# Mutations in a minibinder against an Emiliania huxleyi DNA 3'-5' helicase

Target helicase sequence: MAHSLGWLIAALQKEPEFTLVLVSTTKLCENVCKLLRDYEVSADCFHAQMAEEDKKVAQSNFEEAKVLVFVATMGSFGMGVHSSKPIKHVVHYGAPQSLEDYYNEVGRAGRDGAHARCTLILTSE

Starting minibinder, 73 residues: QILNVDGVDYEYEIFREIGDGYIRYIIEILKDDDIYIIMYETNEVDDVSEDELKEYENEALDIAKEIIRFNYQ

The site centred on target strand A116–T123, flanked by helices carrying S4 and W7, and L99 through V106. Binder strand 4 paired with the target strand through backbone hydrogen bonds, while binder helix 1 lay against target L99, Y102, Y103 and L122.

All structures and outcomes here were computed, not measured. Each step mutated the best design so far, called the parent sequence.

## R24G + I67H

With R24G + I67H, predicted binding weakened. In strand 3, glycine gave up R24's marginal contact with target S4 and W7. In helix 1, H67 still met target Y102, but its polar ring may have suited that surface less than isoleucine.

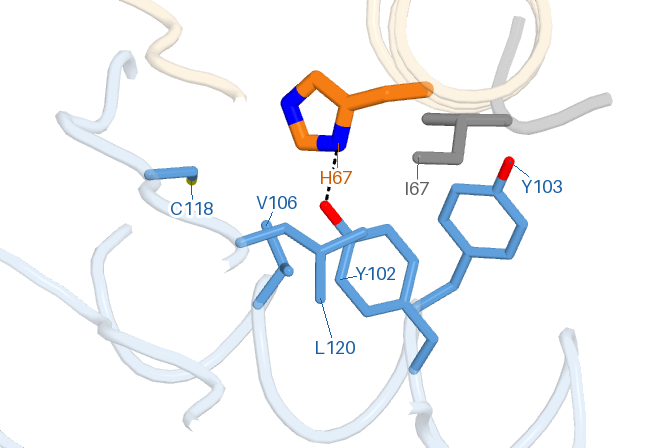
I67H near target Y102 and L120, with the old side chain gray, the new one orange and target residues blue. Throughout, dashed lines are the polar contacts of just the one model drawn; the text goes by what most predictions agree on, which may be fewer bonds.

## E41R + F70Y

For E41R + F70Y, predicted binding fell sharply, and no reliable pose emerged. E41 had hydrogen-bonded to target S4, and F70 had rested against target L99, E100 and Y103. Either the charge reversal or the added hydroxyl could have been responsible.

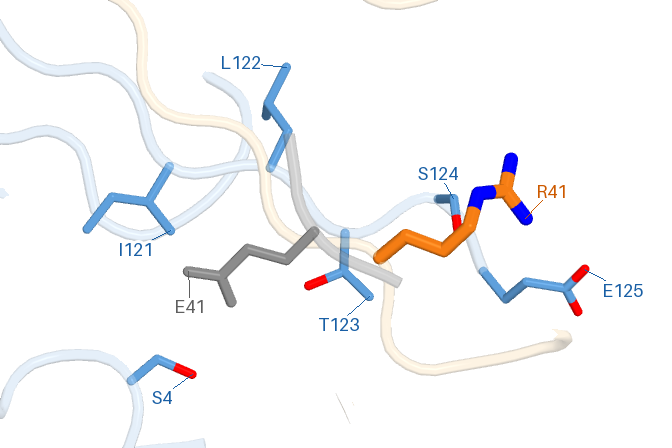
E41R overlaid on the parent pose, near target S4 and S124.

## D33N + F70L

D33N + F70L probably tightened binding, according to the prediction. Loop residue N33 kept the backbone hydrogen bond to target H115 and also packed against it. L70 contacted target L99 and Y102, perhaps fitting that hydrophobic patch better than a rigid ring. Both mutations were carried forward.

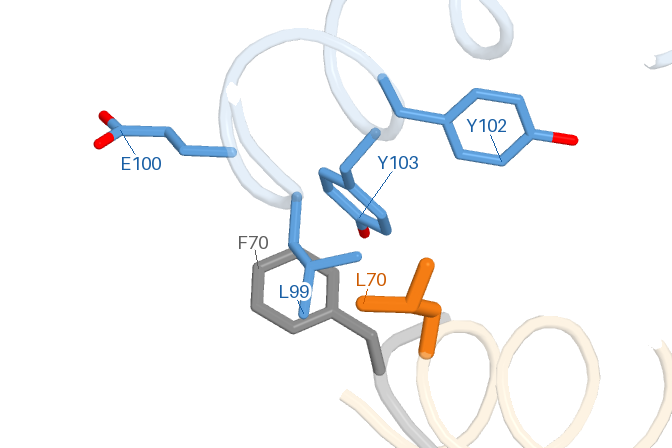
F70L among target L99, E100, Y102 and Y103.

## D32A + I67L

The predicted affinity with D32A + I67L trailed that of the parent sequence. Position 32 made no lasting contact either way. L67 touched target L120 instead of Y102, and binder L70 also lost Y102, suggesting that isoleucine's shape helped seat the helix.

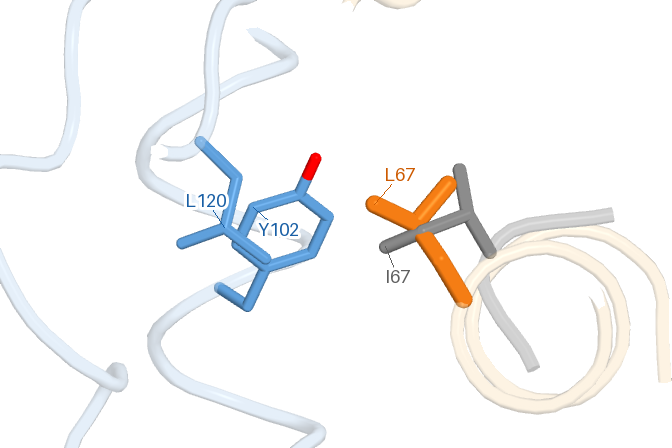
I67L beside target Y102 and L120.

## N33S + Y36L

Introducing N33S + Y36L greatly weakened predicted binding and left the pose uncertain. N33 had engaged target H115, and Y36 had covered target C118. Both replacements were smaller, but their effects could not be separated.

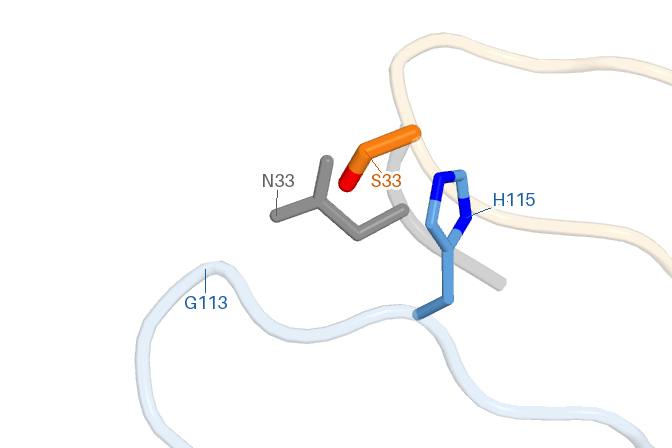
N33S near target G113 and H115.

## D32H + N33Y

Predicted binding dropped steeply with D32H + N33Y, again without a dependable pose. D32 had no stable target contact, so a bulky ring replacing N33 beside target H115 was the likelier cause.

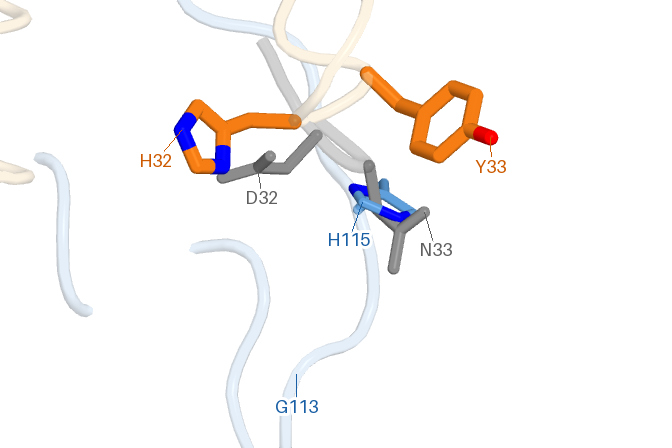
N33Y and D32H near target G113 and H115.

## I35A + E41K

I35A + E41K likely left binding far weaker, as no convincing complex was predicted. Alanine removed most of the side chain that had lain against target R117. Lysine, like arginine earlier, reversed the charge facing target S4, near a helix's N-terminal end, where acidic groups are generally favored.

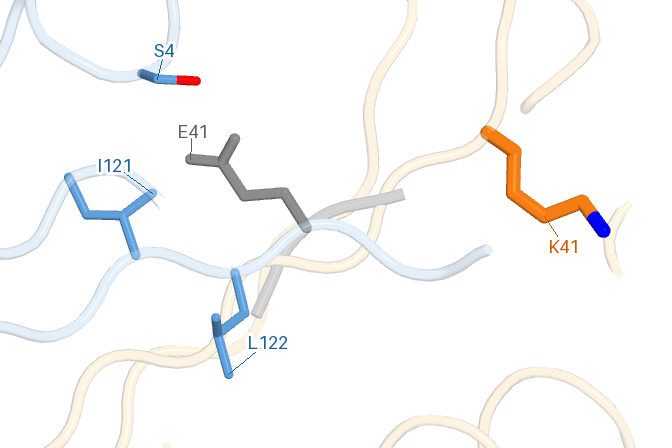
E41K overlaid on the parent pose, near target S4, I121 and L122.

## D34K + E44N

The computed affinity with D34K + E44N exceeded that of the parent sequence. D34 had only grazed target H115, whereas K34 hydrogen-bonded to the backbone of target V106 and packed against A109. A positive charge plausibly suited the carbonyls at this helix end.

Binder N33 gained hydrogen bonds to the target G110 and A114 backbones, while loop position 44 stayed out of steady contact. Both mutations were kept.

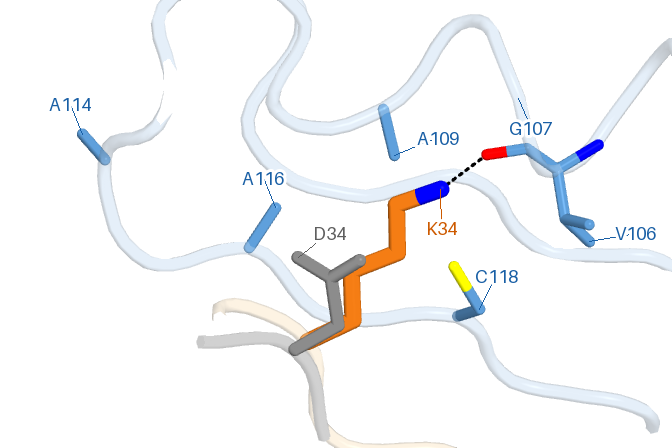
D34K near target V106, G107 and A109.

## K34R + L70M

With K34R + L70M, predicted binding stayed about the same. R34 bonded to the target backbone at A109 instead of V106, and M70 kept target L99 and Y102 but lost Y103. Similar chemistry appeared tolerable at both positions, and the parent sequence was retained.

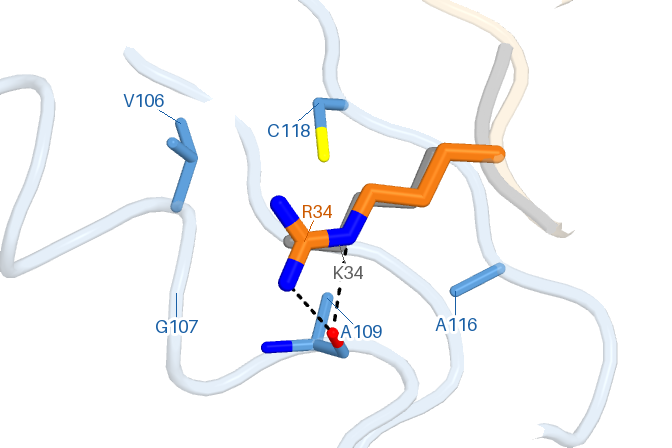
K34R near target V106 and A109.

## I37S + I67F

For I37S + I67F, predicted binding declined. S37 preserved the strand pairing but traded packing against target R117 for a hydrogen bond, while F67 still touched target Y102. A new salt bridge from binder E28 to target R117 apparently did not offset the lost hydrophobic bulk or a poorer fit at 67.

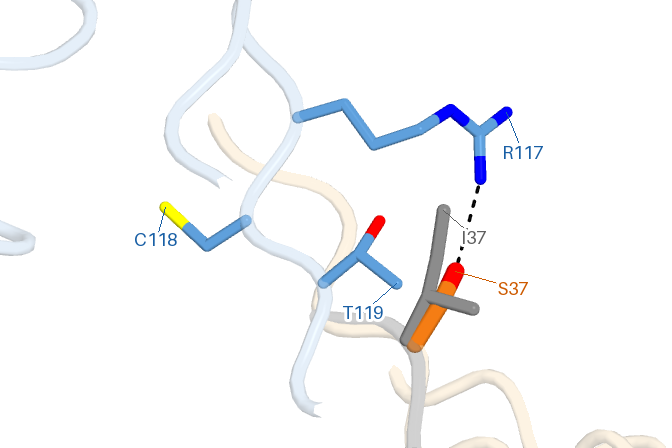
I37S beside target R117, C118 and T119.

## N33L + T42I

N33L + T42I probably loosened binding greatly, and the modelled binder shifted position. N33 had hydrogen-bonded to the backbones of target G110 and A114, and T42 to target S124. The nonpolar replacements could not supply side-chain hydrogen bonds and only brushed the target.

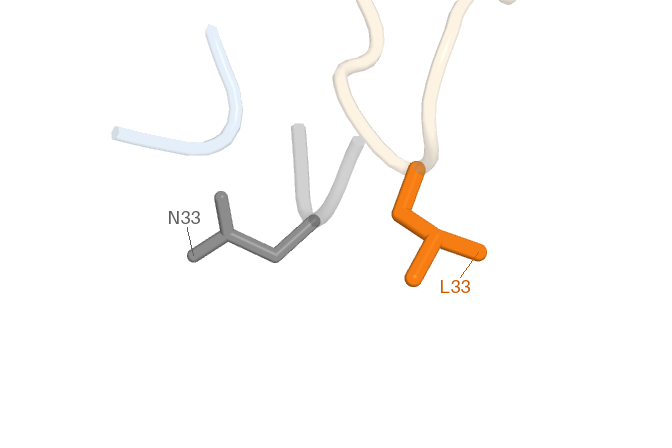
N33L with the old binder overlaid on the new pose, and no target residue near enough to draw.

## Y36D + E41L

The predicted affinity with Y36D + E41L fell far below that of the parent sequence, with no trustworthy pose. Aspartate put a charge where Y36 had covered target V106 and C118, and leucine could not replace E41's hydrogen bond to target S4. Either could have been costly.

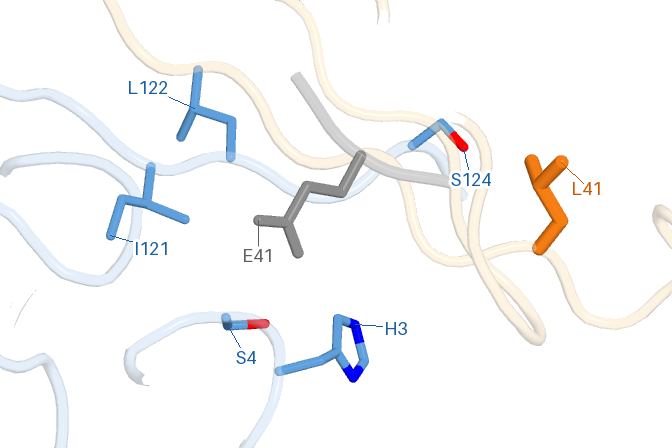
E41L overlaid on the parent pose, near target H3 and S4.

## Y22S + I37L

Introducing Y22S + I37L weakened predicted binding. In strand 3, serine lost Y22's contact with target H3. L37 kept the strand pairing and target T119 but lost R117, possibly because β-branched isoleucine suited the strand better.

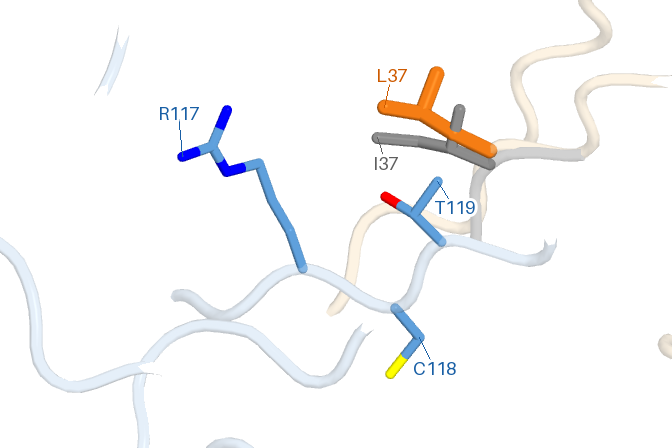
I37L beside target R117 and T119.

## I35T + E57I

Predicted binding went down with I35T + E57I. T35 kept its backbone bonds and added a hydrogen bond to target H115, while binder Y36 lost target V106. Position 57, in helix 1, had no steady contact before or after, so the contacts did not clearly explain the decline.

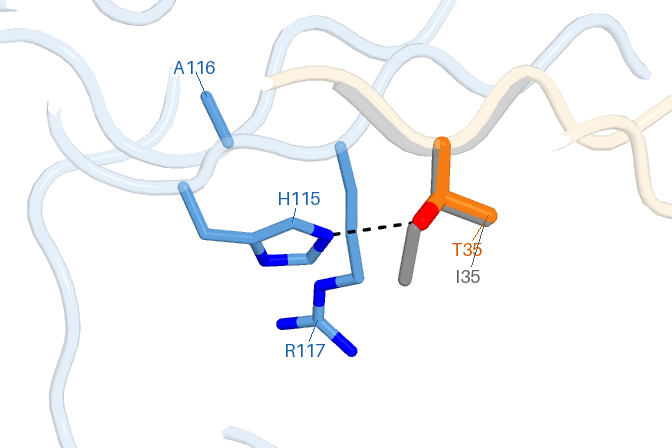
I35T beside target H115, A116 and R117.

## Y36L + M39E

Y36L + M39E probably reduced affinity in the model. L36 reached target C118 but no longer V106. E39 gained a hydrogen bond to target W7, yet placed a charge against W7, T119 and I121, a largely nonpolar patch that likely suited methionine better.

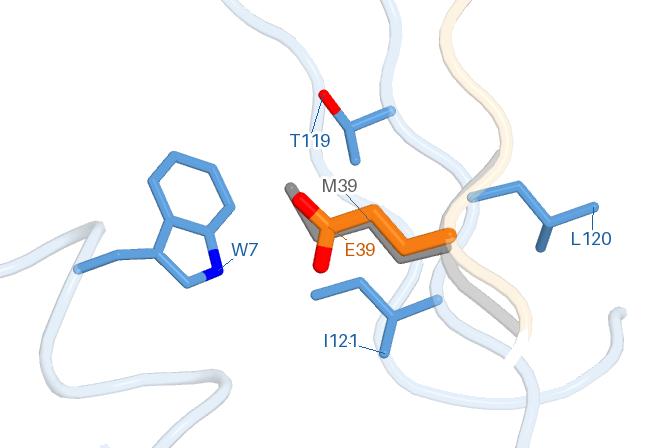
M39E among target W7, T119 and I121.

## I35T + Y36F

The predicted affinity with I35T + Y36F surpassed that of the parent sequence. T35 again bonded to target H115, but this time the ring at 36 stayed against both target V106 and C118. Binder K34 added a hydrogen bond to the target A109 backbone.

Since I35T had fared worse alongside E57I, its partner evidently mattered, and dropping the hydroxyl may have suited this nonpolar spot. Both mutations were carried forward.

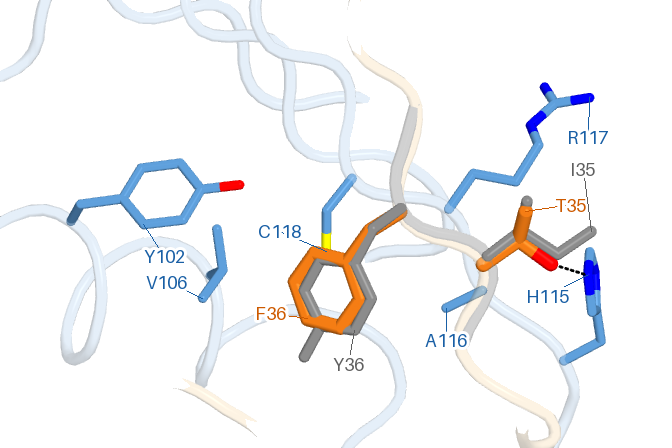
I35T and Y36F near target V106, H115 and C118.

## Y40I + N71A

With Y40I + N71A, predicted binding weakened. I40 kept target L122 but lost S124, and binder E41 and T42 each lost a hydrogen bond to S124. Position 71 remained peripheral, so the tyrosine may have been steadying this end of the strand.

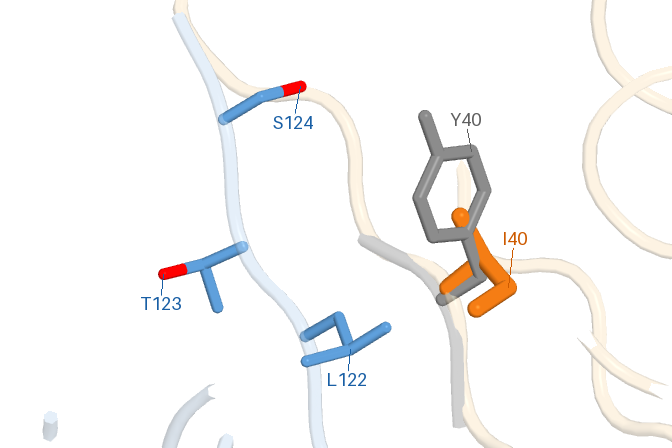
Y40I beside target L122, T123 and S124.

## Final design and target preferences

The best design carried D33N + D34K + I35T + Y36F + E44N + F70L. It had a confidently modelled interface and was predicted to bind far better than the start.

Final sequence: QILNVDGVDYEYEIFREIGDGYIRYIIEILKDNKTFIIMYETNNVDDVSEDELKEYENEALDIAKEIIRLNYQ

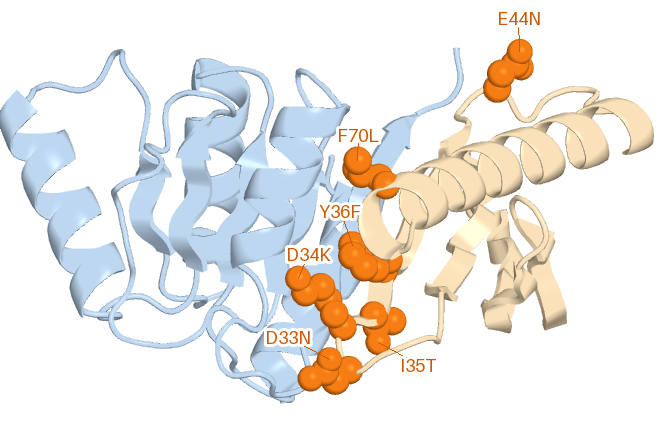
The whole final complex, with the target pale blue, the binder pale orange and side chains changed from the start as orange spheres.

The predictions favored backbone pairing of binder positions 33–41 along target A116–S124, supported by hydrophobic side chains. These were an aromatic ring at 36 over target V106 and C118, isoleucine at 37 against R117 and T119, methionine at 39 against W7, and tyrosine at 40 against L122 and S124. On helix 1, they favored isoleucine at 67 and leucine or methionine at 70, facing the target surface around Y102.

At the strand's ends, they favored polar partners: asparagine at binder 33 for the loop around target G113, lysine or arginine at 34 for the helix end, glutamate at 41 for S4, and threonine at 42 for S124. Threonine at 35 was favored in combination with F36.

The predictions argued most strongly against replacing N33 or E41, and also against charges at 36 or 39 and substitutions for I37 or I67. New polar contacts did not ensure a gain. Because every step combined two mutations, these single-position preferences remained inferences.